Edits to an antibody Fv against an Enterobacter protein tyrosine phosphatase

The target is a protein tyrosine phosphatase from Enterobacter, possibly one domain of a larger protein. The site consists mostly of loops, with adjoining stretches of helix. All structures and binding effects described here are predicted by computation, and none is measured.

Target sequence: MFRRILVICTGNICRSPAGERLLRRALPGVVVDSAGTLGITGYPADRMMQAVCEAGGISLDGHLSRPVTPSLMRVYDLLLAMEQSHISHLTALAPEARGKILLFSHWSENVSHKNINDPYGQNRQAFEQVFFQLEQAARAWAQHLRG

Starting Fv: VH: QVQLQQSGADLVRPGASVKLSCTASGFTLTNYYMHWVKQRPEQGLEWIGRIDPGDGETKYAPKFQDKATLTADTSSNTAYLQLSSLTSEDTAVYYCGRQASYISWGQGTTLTVSS VL: DIVMTQSQKLMSTSVGDRVSITCKASQIIGPYLAWYQQKPGQSPKPLIYLALRRVTGVPDRFTGSGSGTDFTLTINNVQSDDLADYFCLQDKNEPLTFGAGTKLELK

This is the structural model for those sequences.
């Protein structure tokens, strides 16, 4: 049974803040937080991701970016990354954690283990596509953990 | 391969208009802002504007609001920069750029405005 | 408009040296800063985006640092192939604005 989940992308400003809040909503009682493989401490979520999330009923208020560290990784039962390259980075950073690192999209119906691409710098349509992928993946986690 | 192929060098007379093209290969324009910038010899880069090919929305730097028109044709995967009422000040190299995580530029088009 | 200032217009260095090129924004831009390399007659080549992230294929001797208003591109172990202009770009707000550039030349 997972009690603490860490969601990881690169910058901790686009995908992982949205994934964090979507998964937190889908899994009441589970602690869900986020960080980035190259996160800079103290920045709010990307403006476009905030707008897309608000339109989808999710607030990113209060989010502050941060880097992932080995000590942070030890605090969580499960680490959910957006891309295979994040898994490789995290594994190199803390090899003992390999067994608890999965893709955020792990239970998504179309193709399990599919990357969720970085929308940073792209237009609203790109961010909406990523939001839909994150929402579907978060729902799939909730369904899997209930059954 | 992701590439932006810009139209060839052009020599035009003052007062004319010109339409520069930027054709994408290896990706489709729909999800990407397309930027245009101007670079004069020994000068920095100036942002002209950008277009969202998904809905046709444009933004321009104030200096270029009445000079430049940005369009995109998703069926030909091509972005366009039209420059009107050309003067010698429009002589420059023009770059188109696809914005993803960073902006990737085409090879540039040299425009020379001379009588 | 956000003004991007590169106070060093020209830097002379030797192969193997470490150089630091600075860029200052007139207001807080957070991580929304990119670095470009441009050689004579060529289009700008992206090196660093989001202040710290190296573009795929860029040698690891190029590193970005800084946040807020003050940013640095560091080139370790300078190679002769690194002779170029280097400029920053902010993409927090439109209009996008560029530093005037720092020309790196070898002694």
């Amino acid at each position: 049974m997972f009690r603490r989940i860490l969601v990881i992308c690169t910058g901790n400003i686009c995908r992982s803040p949205a994934g964090e809040r979507l998964l937190r909503r889908a899994l009441p009682g589970v602690v869900v937080d986020s960080a980035g493989t190259l996160g800079i401490t103290g920045y709010p979520a990307d403006r476009m991701m905030q707008a897309v999330c608000e339109a989808g009923g999710i607030s990113l208020d209060g989010h502050l970016s941060r880097p992932v560290t080995p000590s942070l990784m030890r605090v969580y039962d499960l680490l959910l990354a957006m891309e295979q390259s994040h898994i490789s980075h995290l594994t190199a950073l803390a090899p003992e954690a390999r067994g608890k690192i999965l893709l955020f999209s792990h239970w998504s119906e179309n193709v399990s283990h599919k990357n969720i691409n970085d929308p940073y710098g792209q237009n609203r349509q790109a961010f909406e596509q990523v939001f839909f992928q994150l929402e579907q993946a978060a729902r799939a986690w909730a369904q899997h953990l209930r059954g | 391969q992701v590439q932006l192929q810009q139209s060839g060098a052009d020599l035009v007379r003052p007062g004319a208009s010109v339409k520069l093209s930027c054709t994408a290969s290896g990706f489709t324009l729909t999800n990407y802002y397309m930027h245009w910038v101007k670079q004069r010899p020994e000068q920095g880069l100036e942002w002209i504007g950008r277009i969202d090919p998904g809905d046709g929305e444009t933004k321009y730097a104030p200096k270029f609001q009445d000079k430049a028109t940005l369009t995109a044709d998703t069926s030909s995967n091509t972005a366009y920069l039209q420059l009107s009422s050309l003067t010698s000040e429009d002589t420059a190299v023009y770059y188109c750029g696809r914005q993803a995580s960073y902006i990737s530029w085409g090879q540039g088009t040299t425009l020379t405005v001379s009588s | 408009d956000i003004v991007m200032t590169q106070s060093q217009k020209l830097m002379s260095t030797s192969v193997g040296d470490r150089v630091s090129i600075t860029c200052k924004a007139s207001q807080i831009i957070g991580p929304y800063l990119a670095w470009y390399q441009q050689k004579p007659g060529q289009s700008p080549k992206p090196l660093i985006y989001l202040a710290l992230r190296r573009v795929t294929g860029v040698p690891d001797r190029f590193t970005g640092s800084g946040s807020g208003t003050d940013f640095t591109l560091t080139i370790n172990n300078v190679q002769s192939d690194d002779l170029a202009d280097y400029f920053c770009l902010q993409d927090k707000n439109e209009p996008l604005t560029f530093g005037a550039g720092t020309k790196l030349e070898l002694k």

Residues are numbered sequentially along each chain, not by an antibody scheme. Binder residues are labelled heavy or light, and the incumbent is the best design so far.

1. The first candidate carries heavy N31→T + heavy Y33→M + light L52→Y. Originally, heavy N31 contacts target N123, A126 and Q129, heavy Y33 lies against target Q122 and N123, and light L52 touches target I40. Predicted affinity is lower, and the starting design stays. Heavy T31 and light Y52 hydrogen-bond to target Q122 and the target L38 backbone, respectively. The losses may outweigh these gains: heavy T31 gives up target A126 and Q129, heavy M33 gives up target Q122, and light R53 loses its salt bridge to target D118.

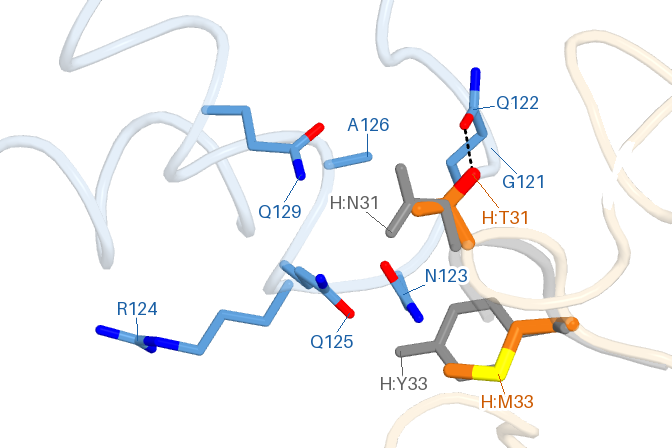
Heavy N31→T + heavy Y33→M near target Q122, N123 and Q129, with old side chains gray, new ones orange and target residues blue. Dashes in these pictures mark polar contacts in a single prediction; only those that persist from model to model count as bonds in the text.

2. Heavy Y32→S + heavy D52→R + heavy A100→W alters a ring resting on target Q122, a hydrogen-bond partner of target N123 and an alanine grazing target Y120 to Q122. Predicted affinity is far lower. The candidate cannot be placed reliably on the target, so crowding by the tryptophan is only a possibility.

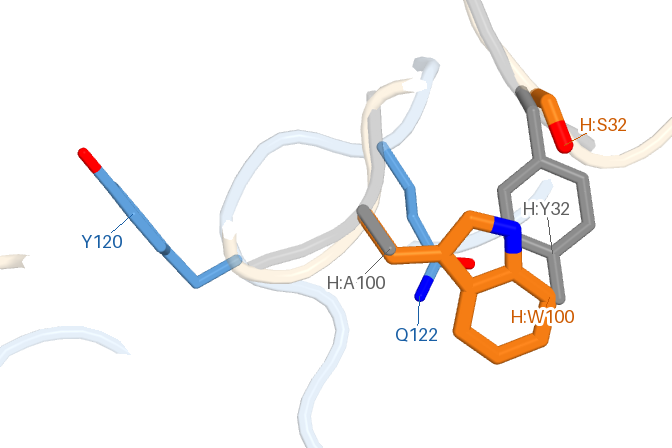
Heavy A100→W + heavy Y32→S, overlaid on the incumbent's pose near target Y120 and Q122.

3. In heavy Y33→D + light Y32→F, the heavy tyrosine being replaced covers target Q122 and N123, and the light one meets target I13 and Y120. The result is much lower predicted affinity. No dependable binding geometry emerges. A short, charged aspartate plausibly replaces the ring's packing poorly, although either edit could be responsible.

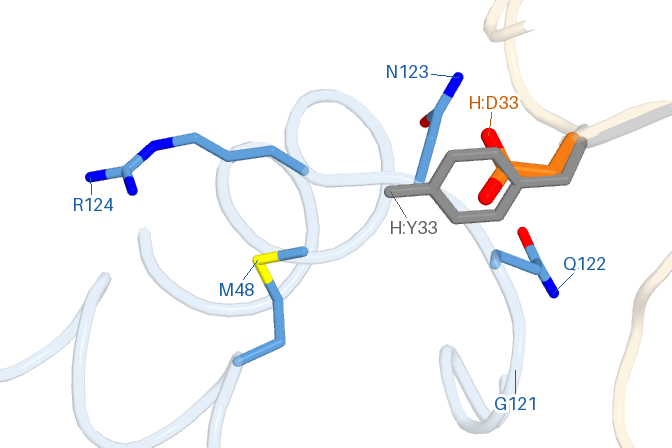
Heavy Y33→D beside target M48, Q122 and N123.

4. This candidate combines heavy Y32→V + heavy A100→F + light L50→F. In the incumbent, heavy Y32 touches target Q122, heavy A100 skims target Y120 to Q122, and light L50 leans on target Y120. Predicted affinity drops sharply. The new contacts are uncertain, but the added rings may need more room than this target loop allows.

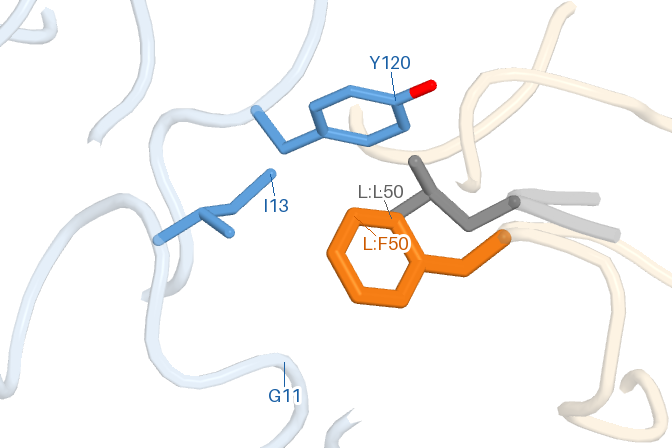
Light L50→F with target G11, I13 and Y120.

5. Heavy D52→V + heavy G54→N + light P31→K replaces residues that respectively hydrogen-bond to target N123, brush target Q125 and rest on target Y43. The candidate has far lower predicted affinity. Its placement is unresolved. Valine cannot supply the aspartate's side-chain hydrogen bond, which is one possible cause.

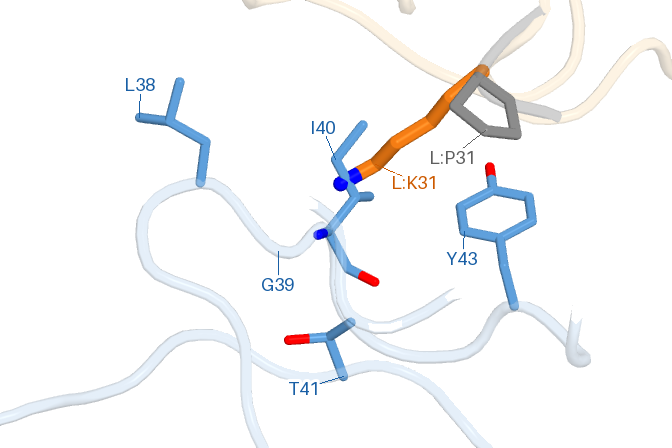
Light P31→K, overlaid on the incumbent's pose near target I40 and Y43.

6. The edits are heavy Q99→H + light G30→W, where the glutamine sits against target G121 and the glycine scarcely reaches target Y43. Predicted affinity is lower. Light W30 packs against target Y43 and light Y32 reaches target R47, but heavy H99 only grazes the target. The backbone bond from heavy S101 to target Y120 disappears, as do the contacts of light R53 with target T10 and D118. Accommodating the tryptophan may shift the Fv.

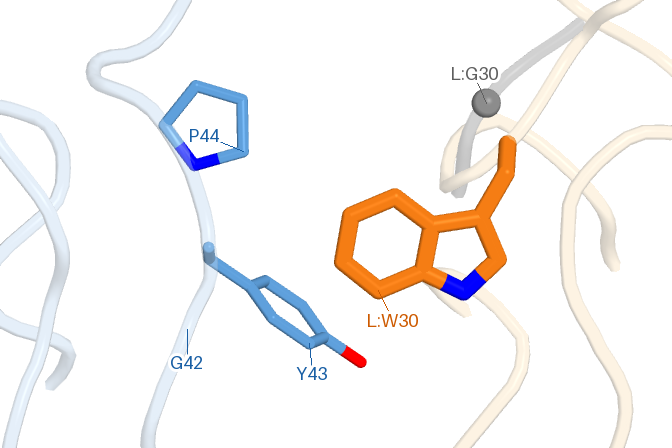
Light G30→W near target Y43 and P44, with the incumbent overlaid on the candidate's pose.

7. Heavy Y32→R + heavy S101→F + light Y32→W changes the ring on target Q122, the serine whose backbone bonds to target Y120, and the ring on target I13 and Y120. Predicted affinity falls far below the incumbent's. With no trustworthy model of the complex, excess bulk around target Y120 remains a conjecture.

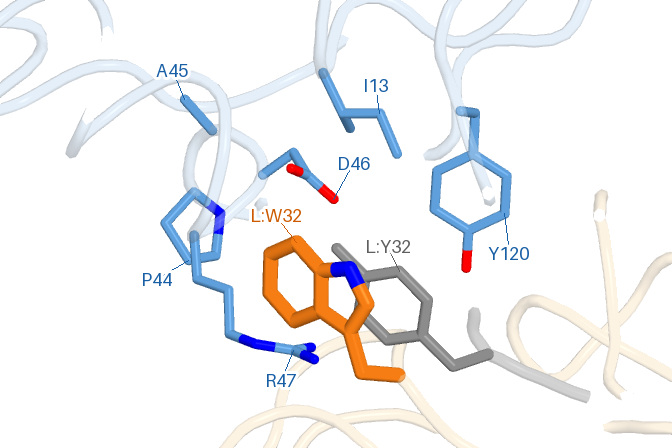
Light Y32→W among target I13, D46, R47 and Y120.

8. Heavy Q99→H + heavy S101→K edits CDR-H3 where it touches target G121 and bonds to the target Y120 backbone. Predicted affinity is higher, and this candidate becomes the incumbent. Both contacts persist, heavy K101 adds packing against target D118, and light S67 reaches target I40. A long, positive side chain probably suits the nearby aspartate, although no salt bridge is modelled and neither edit is tested alone.

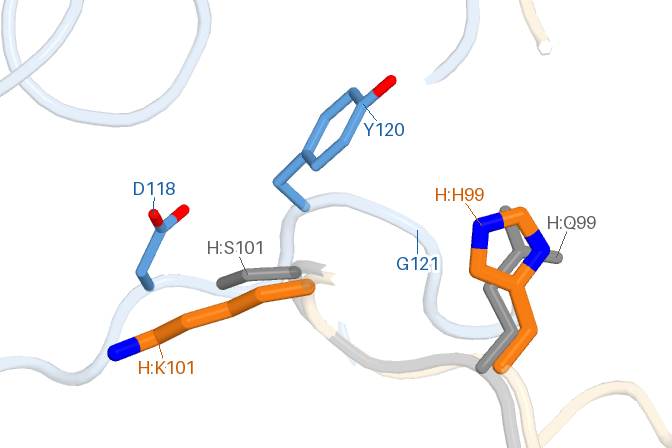
Heavy Q99→H + heavy S101→K beside target D118, Y120 and G121.

9. The candidate carries heavy G54→N + light P31→I + light L52→Q. The glycine has no stable target contact, the proline touches target Y43, and the leucine touches target I40. Predicted affinity rises, so all three edits carry forward. Heavy N54 and heavy N31 now hydrogen-bond to target Q125. Light I31 spans target I13, I40 and Y43, while light Q52 keeps contact with target I40 and light S67 loses it. Fuller hydrophobic packing and the added polar bonds may both contribute.

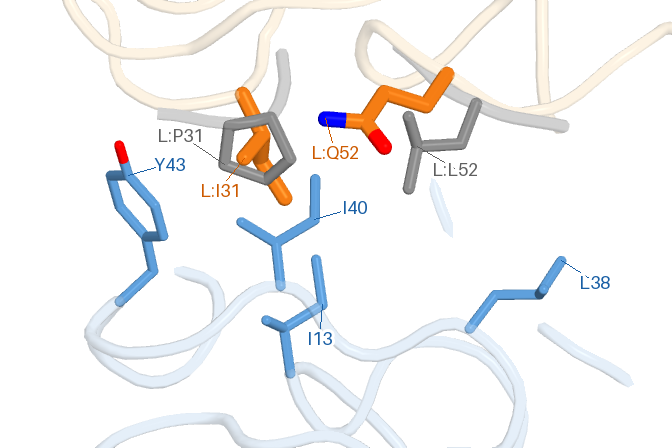
Light P31→I + light L52→Q with target I13, L38, I40 and Y43.

10. Heavy D52→F + light L50→Y replaces the aspartate bonded to target N123 and the leucine now lying against target I13 and Y120. Predicted affinity is much lower. The complex cannot be modelled with confidence. The lost hydrogen-bonding group and the larger rings are both plausible causes.

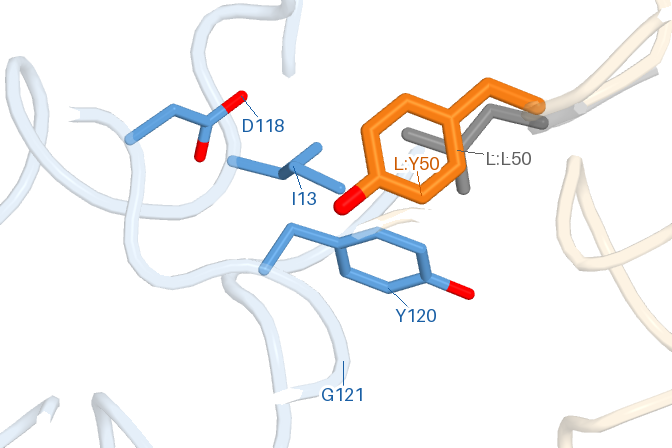
Light L50→Y, overlaid on the incumbent's pose near target I13 and Y120.

11. In heavy A100→S + light R53→V, the outgoing alanine lightly contacts target Y120 to Q122, while the arginine lies on target T10 and L38 and forms a salt bridge with target D118. Higher predicted affinity makes this the incumbent. Heavy S100 hydrogen-bonds to target Q122, which loses a backbone bond with heavy N31. Light V53 keeps the packing without the salt bridge, light Y49 reaches target Y120, and light Q52 bonds to the target L38 backbone. The salt bridge thus appears dispensable in this setting.

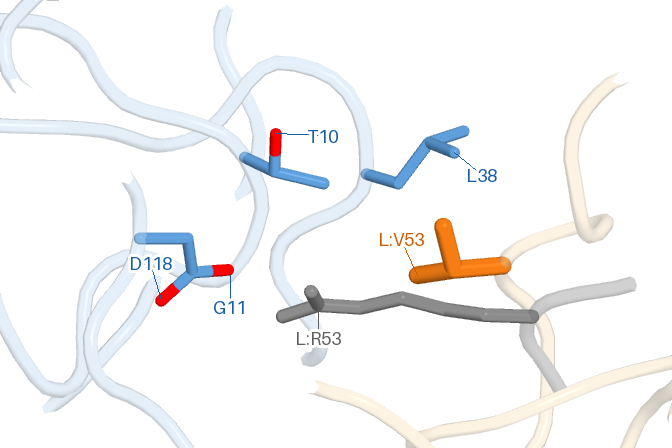
Light R53→V near target T10, L38 and D118.

12. Light Y32→H + light K92→D changes a tyrosine that touches target I13 and Y120 and hydrogen-bonds to target D46, along with a lysine just reaching target R47. Predicted affinity is essentially unchanged, and the incumbent stays. Light D92 gains a salt bridge and a backbone hydrogen bond with target R47. Light H32 bonds to target Y120 but loses target I13 and D46, so gains and losses may cancel.

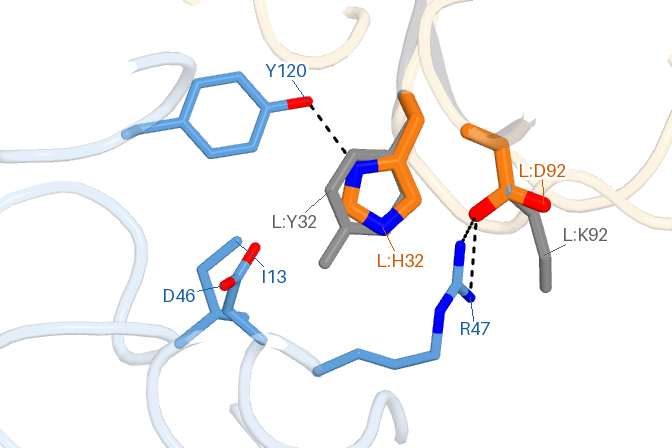
Light Y32→H + light K92→D with target I13, D46, R47 and Y120.

13. Heavy N31→P + heavy S100→D replaces an asparagine contacting target N123, Q125, A126 and Q129 and a serine bonded to target Q122. Predicted affinity stays about level, and neither edit is kept. Heavy P31 retains only the backbone bond to target N123, and heavy D100 still bonds to target Q122. The contacts do not explain why the losses cost so little.

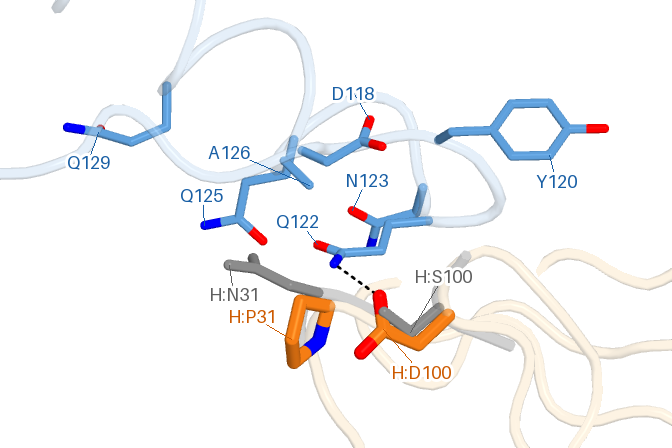
Heavy N31→P + heavy S100→D near target Q122, N123, Q125 and Q129.

14. Heavy D52→E + light Y32→F lengthens the acid bonded to target N123 and removes the hydroxyl from the tyrosine contacting target I13, D46 and Y120. Predicted affinity is far lower. Heavy E52 keeps its bond, but light F32 retains only target Y120. Light I31 and light L50 lose target I13, and heavy S100 loses its bond to target Q122. These conservative edits together seem to disturb the seating of both chains.

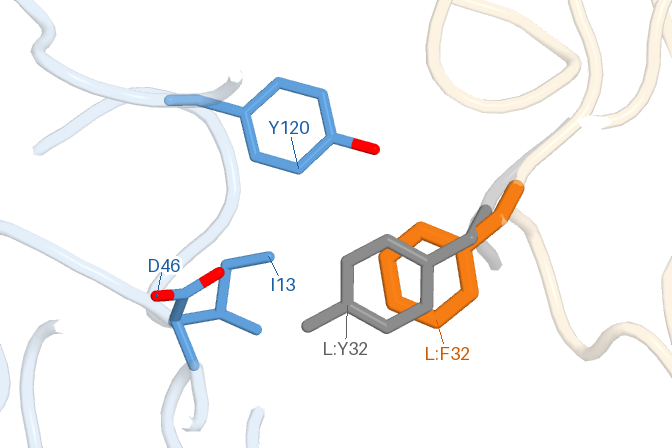
Light Y32→F beside target I13, D46 and Y120.

The best design is candidate 11, with a confidently modelled interface and far higher predicted affinity than the start. It carries heavy G54→N + heavy Q99→H + heavy A100→S + heavy S101→K + light P31→I + light L52→Q + light R53→V.

Final Fv: VH: QVQLQQSGADLVRPGASVKLSCTASGFTLTNYYMHWVKQRPEQGLEWIGRIDPNDGETKYAPKFQDKATLTADTSSNTAYLQLSSLTSEDTAVYYCGRHSKYISWGQGTTLTVSS VL: DIVMTQSQKLMSTSVGDRVSITCKASQIIGIYLAWYQQKPGQSPKPLIYLAQVRVTGVPDRFTGSGSGTDFTLTINNVQSDDLADYFCLQDKNEPLTFGAGTKLELK

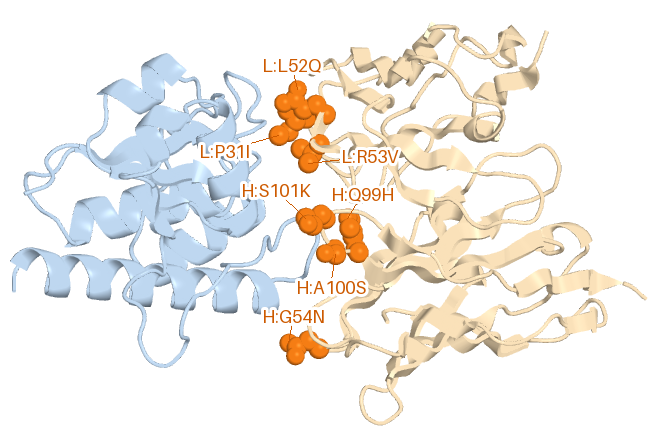
The final complex, with the target pale blue, the binder pale orange and side chains that differ from the start as orange spheres.

The predictions favor a heavy chain that follows the target from D118 to Q125. This means lysine at heavy 101 beside target D118, histidine at heavy 99 on target G121, and a small polar residue at heavy 100 for target Q122. Tyrosines at heavy 32 and 33 supply packing, while heavy D52 and heavy N54 hydrogen-bond to target N123 and Q125.

On the light chain, they favor aliphatic side chains at 31, 50 and 53 against target I13, L38, I40, Y43 and Y120. Glutamine at light 52 reaches the target L38 backbone, and tyrosine at light 32 links target I13, D46 and Y120.

They disfavor aromatic rings at heavy 100 or light 50, phenylalanine or tryptophan at light 32, and replacement of heavy Y32, Y33 or D52. Because every candidate combines edits, each single-position preference remains an inference.